Mutating a minibinder against a HEAT repeat protein

The surface this binder covers is a mostly helical patch, with some adjoining loops, on a HEAT repeat domain-containing protein from Bacillaceae. It mixes nonpolar side chains with lysines, aspartates and a histidine.

Target sequence: MIVDGLGKFKDKKVIPVLVGLLEDKDVQGHALSALSKFKEPELITYIKPFVNHEITWIRYIAKRAISKLKKLSKE

Starting minibinder, 91 residues: QSLREVKSELLNVIDQNPGNSMAQAAAAMLAIDLSEAEEKGGEKKERKLKAVAEEAIAVASVPPTTDEERKKRRRQFMKLADKADEILDEQ

Predicted starting complex, target first:
Amino acid sequence: MIVDGLGKFKDKKVIPVLVGLLEDKDVQGHALSALSKFKEPELITYIKPFVNHEITWIRYIAKRAISKLKKLSKE
Amino acid sequence: QSLREVKSELLNVIDQNPGNSMAQAAAAMLAIDLSEAEEKGGEKKERKLKAVAEEAIAVASVPPTTDEERKKRRRQFMKLADKADEILDEQ
């Protein structure tokens, strides 16, 4: 299903790629940021483990991403 | 080259570069940022992001053959992703 509204990018095949990139320390911050832009509440499951990440800015991005995605799930 | 065509090429970069995580991350970020600029960013941001995307596509078109080339390409893609974020944040 393609999500409309704030999450306008419709090619959801990048989501599995970004989820896989979360395991790569070189790009995990970029992947988290990109995932937060999809406006897909289901992504909370993949992002949650990073709220306790050892690196502070990774934790910050993960927490903000979850906050944004939870807002979409309540709409 | 239209925005639709550029976005399609970015998806091709993702599909055709398994094992190049920075290229895949940069292409995904650019595709998403282009869609956001198209929706609400304005023509100037669209044009700038399109140019960055076209450069990323060009860099991805020639696979590296050595580890040193892979490291250089990784730095190139990181700079392109960072530039996309800067453009999206402009006034």

Every structure and binding outcome here comes from computation, and none is measured. Each variant is made from the best design so far, called the incumbent, and is compared with it. Mutations always refer to the binder.

1. Problem: Does A25→V, in helix 2, sacrifice binding strength? Solution: No, predicted strength improves greatly. Alanine touches only the target's V27, whereas valine also reaches its H30 and A31. The branched nonpolar side chain probably fills space that alanine leaves empty. This variant becomes the incumbent.

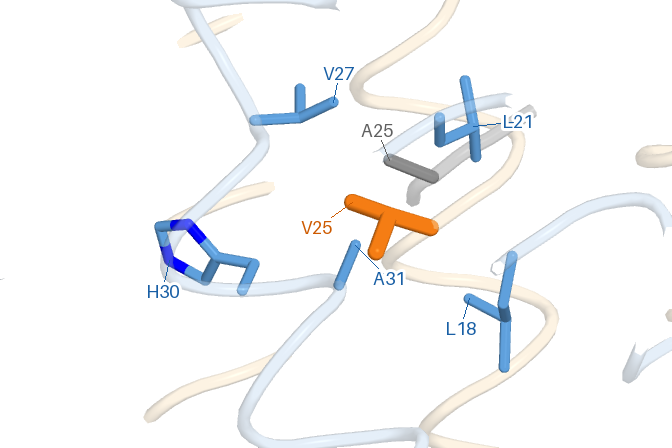
A25→V, with the old side chain in gray, the new one in orange, and target L18, L21, V27, H30 and A31 in blue. These views use one predicted model apiece and draw its polar contacts as dashes; a bond that most other predictions lack is treated as absent in the text.

2. Problem: Assume K7→N in helix 1 and E39→P in helix 2 are introduced. Is binding predicted to drop? Solution: Yes, it is predicted to drop sharply. Neither position holds a steady target contact before or after, so the contacts offer no explanation. Proline may disturb helix 2, but the mutations are not tested separately.

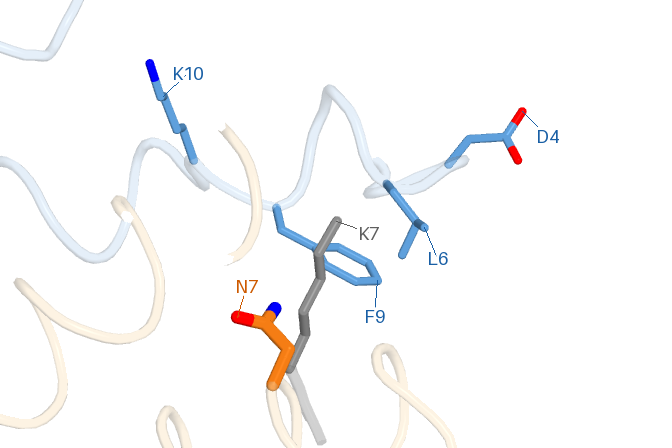
K7→N with target D4, L6, F9 and K10.

3. Problem: Is V25→F with M29→L, both in helix 2, a neutral change for binding? Solution: No, it is predicted to be highly detrimental. Phenylalanine reaches target L18 and L21 but loses A31, and leucine loses methionine's contact with target H30. Binder I14, S21 and A28 stop resting against target V17, V27 and L18, respectively, although contacts appear elsewhere, including a salt bridge from binder R74 to target D24. The ring may wedge the surfaces apart, but M29→L could share the blame.

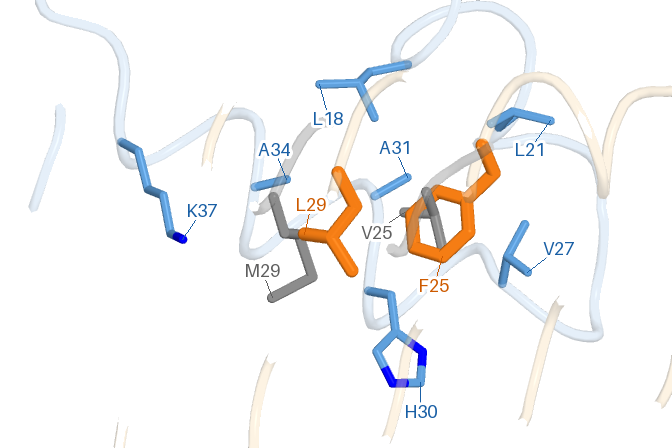
V25→F and M29→L with target L18, L21, V27, H30 and A31.

4. Problem: How does I32→Y, in helix 2, alter the interaction with the target? Solution: The modelled interaction is greatly diminished. Isoleucine lies against target A34, K37 and F38. Tyrosine gives up A34 and adds a hydrogen bond to the K37 backbone. Binder M22 gains target H30, but binder V25 loses target A31 and binder M29 loses H30. The bulky ring seems to cost more in nearby fit than its hydrogen bond repays.

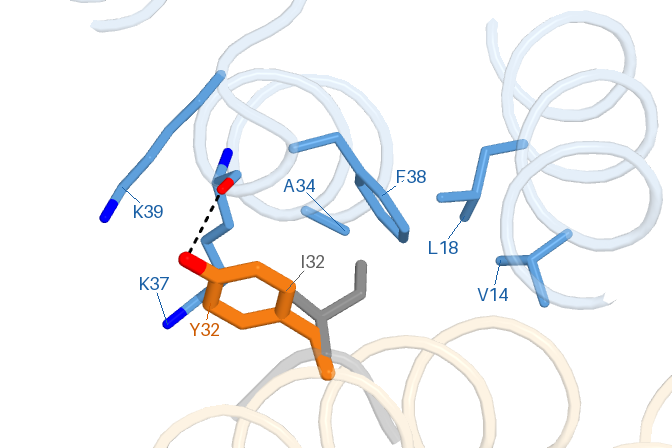
I32→Y with target A34, K37 and F38.

5. Problem: Does M29→R weaken or strengthen the association? Solution: It weakens the predicted association. Methionine rests against target H30, while arginine only grazes H30 and A34, and binder V25 loses target A31. A positive charge may be a poor substitute for nonpolar surface here, close to target K37.

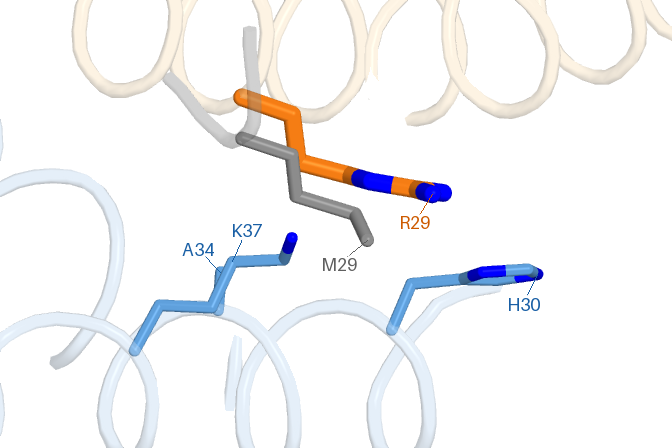
M29→R with target H30, A34 and K37.

6. Problem: Does a variant with A28→Q and E36→Q, both in helix 2, retain, exceed or fall short of the incumbent's binding? Solution: It is predicted to fall far short. In the incumbent, A28 sits against target L18 and E36 has no lasting partner. The variant cannot be placed reliably on the target, so its contacts are unknown. Crowding by glutamine at position 28 is plausible, but that mutation is not isolated.

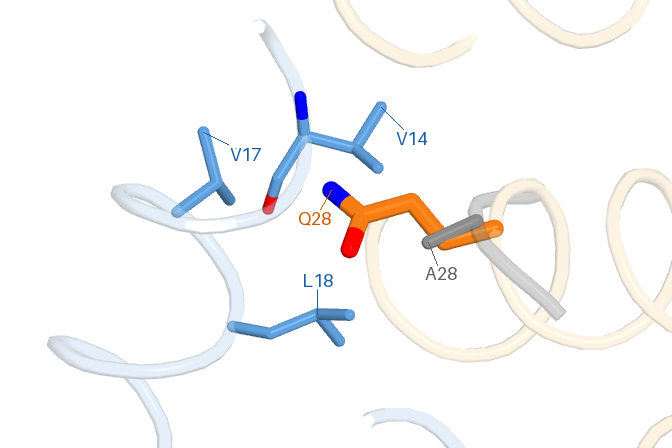
A28→Q with target V14, V17 and L18.

7. Problem: Does I32→T sacrifice binding strength? Solution: Yes, predicted strength is sacrificed. Threonine keeps the contact with target F38 but loses A34 and K37. It is branched like isoleucine, yet shorter and polar, and its hydroxyl probably suits this largely nonpolar spot poorly.

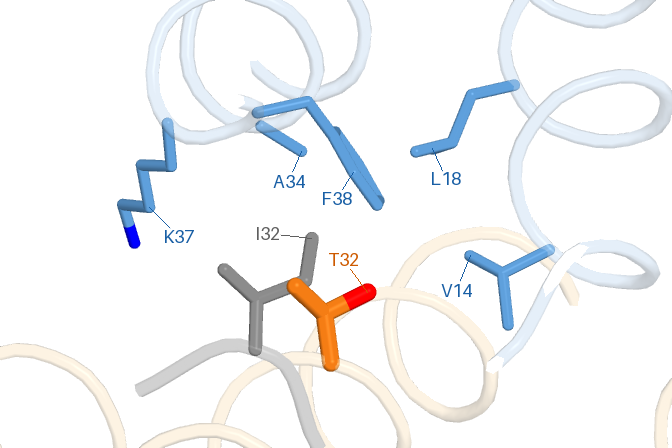
I32→T with target A34, K37 and F38.

8. Problem: Assume I14→M in helix 1 and S21→E in helix 2 are introduced. Is binding predicted to drop? Solution: Yes, a steep drop is predicted. Beforehand, binder I14 touches target V17, while binder S21 hydrogen-bonds to target D24 and touches V27. Afterwards, no dependable bound arrangement emerges. Glutamate could repel the negatively charged D24, though the methionine may also contribute.

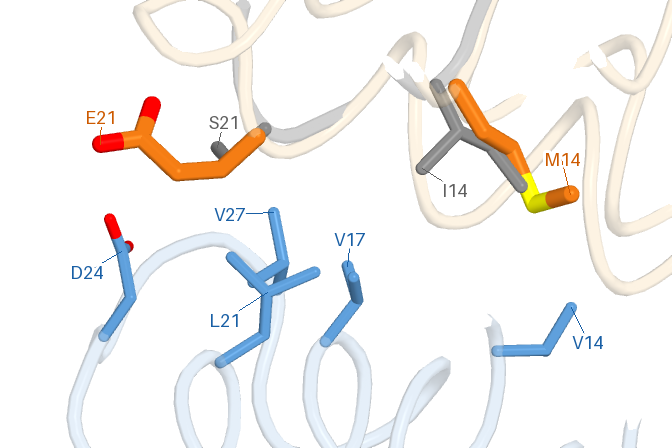
S21→E and I14→M with target V17, D24 and V27.

9. Problem: Is S8→Q, in helix 1, neutral as far as binding goes? Solution: Yes, it is predicted to be about neutral. Neither serine nor glutamine engages the target consistently, which suggests room for either polar side chain. The incumbent keeps S8.

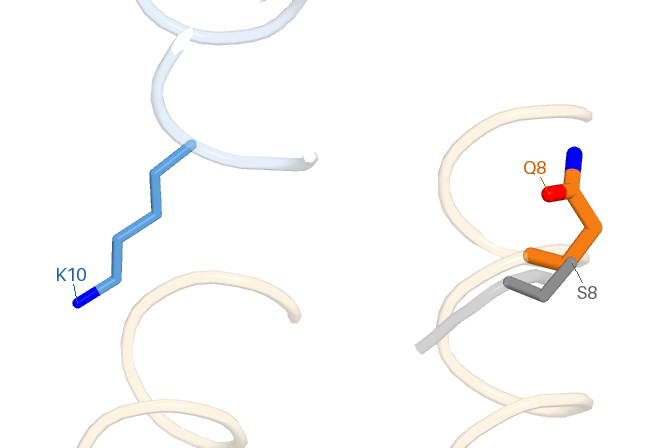
S8→Q with target K10.

10. Problem: How does M29→L on its own alter the interaction? Solution: The predicted interaction is diminished. Leucine keeps methionine's contact with target H30 and adds A34 and K37, so the contacts do not explain the loss. Flexible, unbranched methionine may simply fit better. The loss is smaller than in variant 3, suggesting that V25→F does harm of its own there.

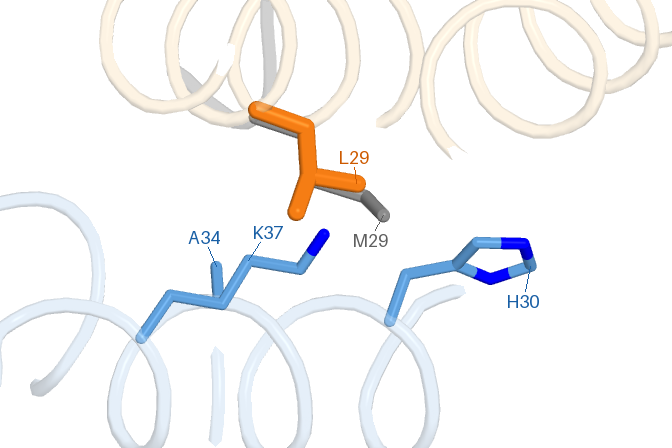
M29→L with target H30, A34 and K37.

11. Problem: Does D15→N in helix 1, together with A28→M, weaken or strengthen the association? Solution: It greatly weakens the computed association. Asparagine loses the salt bridge to target K13 and merely brushes target M1 and V3. Methionine keeps target L18 and extends to V17. The binder shifts, with its L11 meeting target L6 while its I14 and V25 lose target V17 and A31. Lost charge, added bulk or both could be responsible.

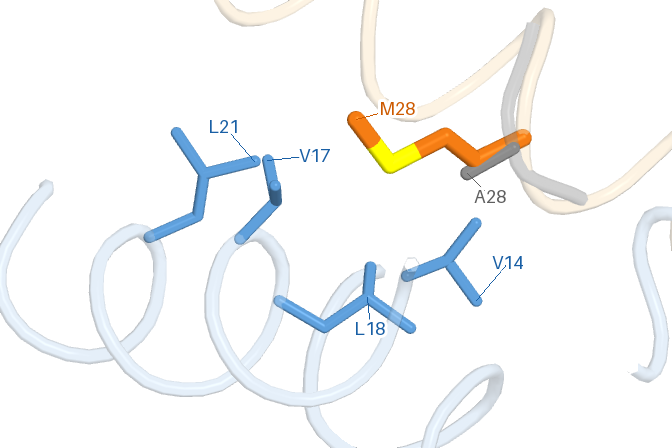
A28→M with target V14, V17, L18 and L21.

12. Problem: Does the K7→A variant retain, exceed or fall short of the incumbent's binding? Solution: Its predicted binding falls short. Lysine has no stable target contact in the incumbent, and alanine only skims target I2 and F9. The contacts leave this result unexplained.

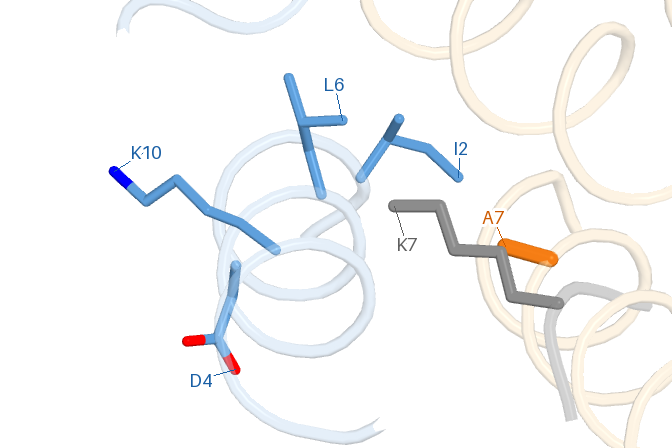
K7→A with target I2, D4, L6 and K10.

13. Problem: Does D15→G sacrifice binding strength? Solution: Yes, strength is expected to fall. The salt bridge to target K13 disappears, and glycine puts nothing in its place. Losing the charge pair is a likely cause, consistent with variant 11, and glycine may also loosen helix 1.

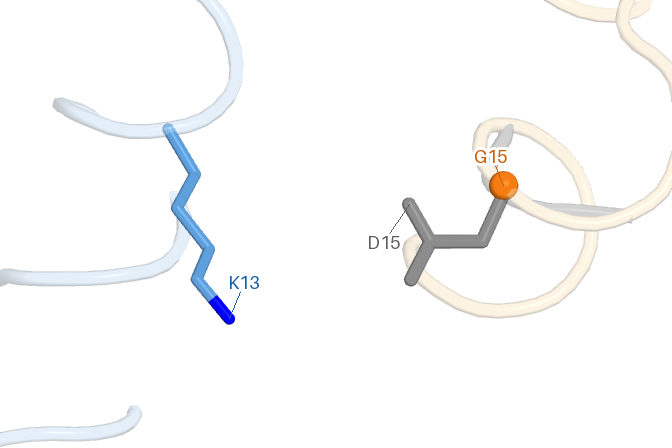
D15→G with target K13.

14. Problem: Assume V25→S is introduced. Is binding predicted to drop? Solution: Yes, it is predicted to drop a long way. Valine nestles among target V27, H30 and A31, whereas the serine variant finds no convincing position on the target. Taken with alanine and phenylalanine, this suggests that the site prefers a nonpolar side chain of moderate size.

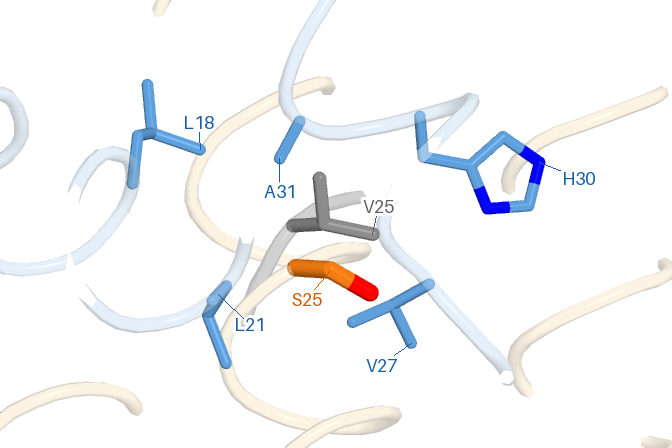
V25→S with target L21, V27, H30 and A31.

15. Problem: Is K7→F with E36→D a neutral change for binding? Solution: No, it is predicted to be strongly detrimental. Neither original residue has a persistent target partner in the incumbent, and the variant's placement is too uncertain to read. The contacts give no reason for the loss, and neither mutation can be singled out.

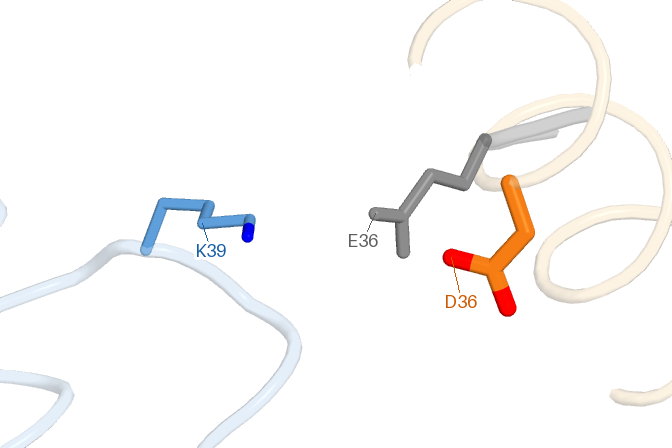
E36→D with target K39, shown with the variant laid onto the incumbent's pose.

16. Problem: How do L11→V, in helix 1, and S21→A together alter the interaction? Solution: The modelled interaction is diminished. Valine still touches target F9, and alanine still touches target V27, but the hydrogen bond to target D24 is gone. Binder V25 also loses target A31, while binder D15, M22 and Q24 gain packing against target K13, H30 and V17. The missing hydroxyl is a reasonable suspect, although the shorter side chain at position 11 may matter too.

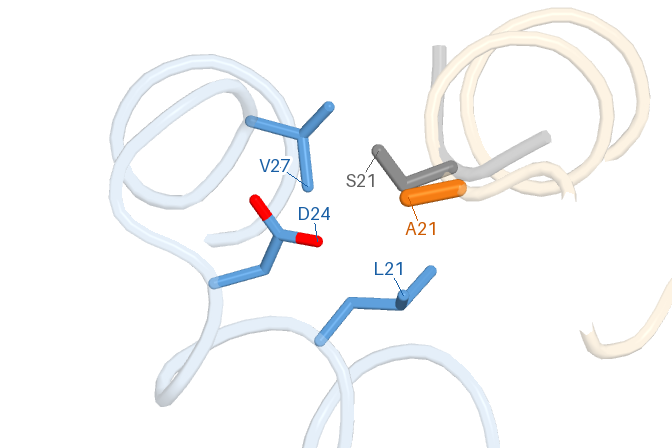
S21→A with target L21, D24 and V27.

17. Problem: Does E39→D, together with D82→P in helix 4, weaken or strengthen the association? Solution: It weakens the predicted association. Position 39 has no regular target contact either way, and proline removes only a glancing touch on target H30. With so little change at the interface, strain from proline in a helix is a possible cause, though it is not isolated.

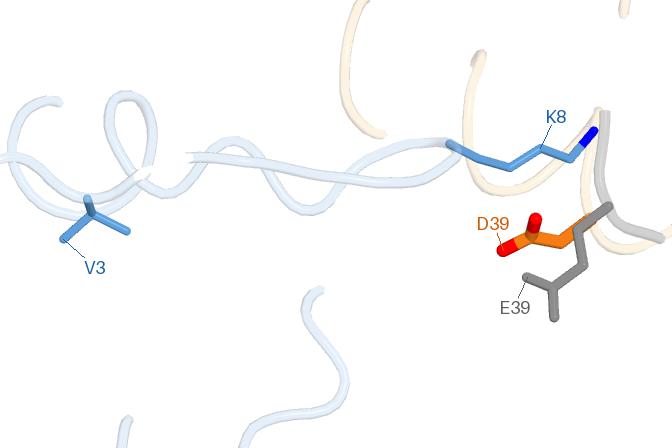
E39→D with target V3 and K8.

18. Problem: Does a variant with M22→T and I32→V, both in helix 2, retain, exceed or fall short of the incumbent's binding? Solution: It is predicted to exceed it by a wide margin. Threonine hardly reaches target V27, which methionine lay against, and valine keeps target K37 and F38 while giving up A34. The gains lie elsewhere, as binder Q24, E36 and M78 now meet target V17, K37 and V27, respectively. Smaller side chains may let the helices settle closer, with valine staying nonpolar where threonine at position 32 does not. Neither mutation can take the credit alone, and both join V25 in the new incumbent.

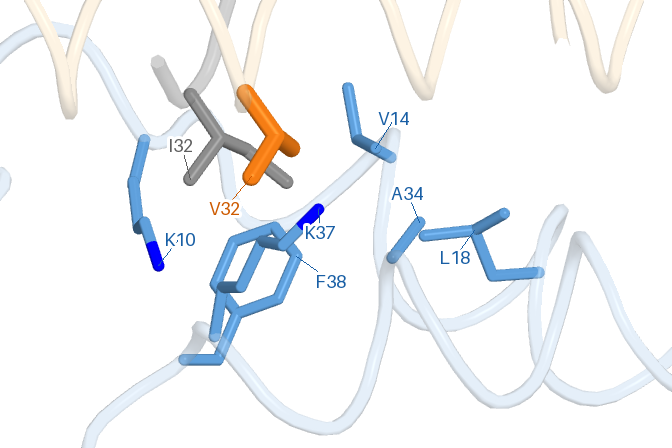
I32→V with target A34, K37 and F38.

19. Problem: Does A81→I, in helix 4, sacrifice binding strength? Solution: Yes, much of the predicted strength is sacrificed. Alanine scarcely reaches target H30, whereas isoleucine presses against it. Binder R74 gains packing with target D26, but binder D82 loses its hydrogen bond to H30, and binder E36 and M78 lose target K37 and V27. The extra bulk probably props helix 4 out of its earlier fit.

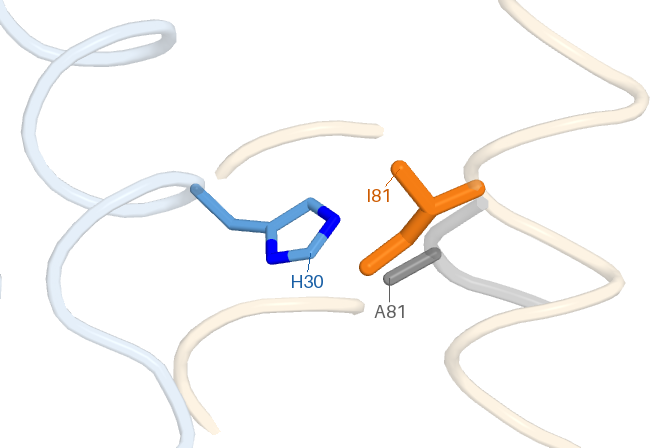
A81→I with target H30.

The best design overall is variant 18, which carries M22→T, A25→V and I32→V. It is predicted to bind far better than the starting design, and its interface is modelled with confidence.

Final sequence: QSLREVKSELLNVIDQNPGNSTAQVAAAMLAVDLSEAEEKGGEKKERKLKAVAEEAIAVASVPPTTDEERKKRRRQFMKLADKADEILDEQ

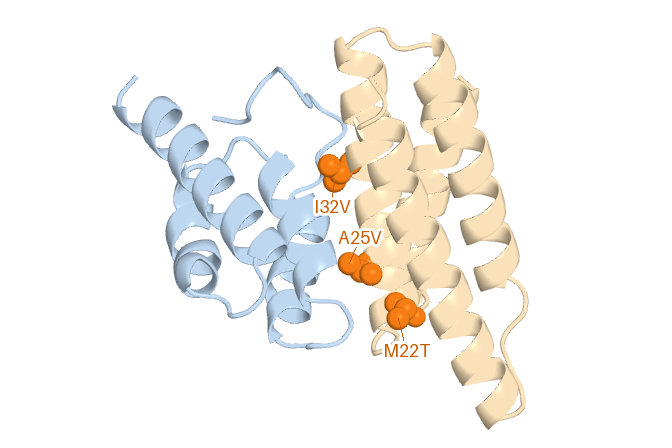
The whole final complex, with the target in pale blue, the binder in pale orange and the side chains that differ from the start as orange spheres.

What does this target want from a binder? The predictions favor a closely fitted nonpolar center on helix 2. Binder V25 lies among target L21, V27, H30 and A31, and is the only improvement traced to a single mutation. Around it, the favored side chains are a small A28 against target L18, a flexible M29 against target H30, and a compact V32 against target K37 and F38, the last tested only alongside T22. Binder I14 and Q24 cover target V17.

At the rim, the predictions favor complementary polar groups, notably an acidic D15 for target K13 and the S21 hydroxyl for target D24. The final model also pairs binder D33 and D85 with target K37, binder E39 with target K39, and binder R74 with target D26. Binder D82 hydrogen-bonds to target H30, and binder M78 covers target V27 and H30. No variant isolates the worth of these further contacts.

The predictions disfavor polar replacements at binder positions 25, 29 and 32, and added bulk at 32 and 81. Paired mutations also caution, less directly, against large side chains at 25 and 28 and prolines within helices. K7, which meets target F9 in the final model, is best kept, since every variant replacing it fares worse. Above all, the predictions favor side chains that fill their own space while leaving their neighbors' contacts intact.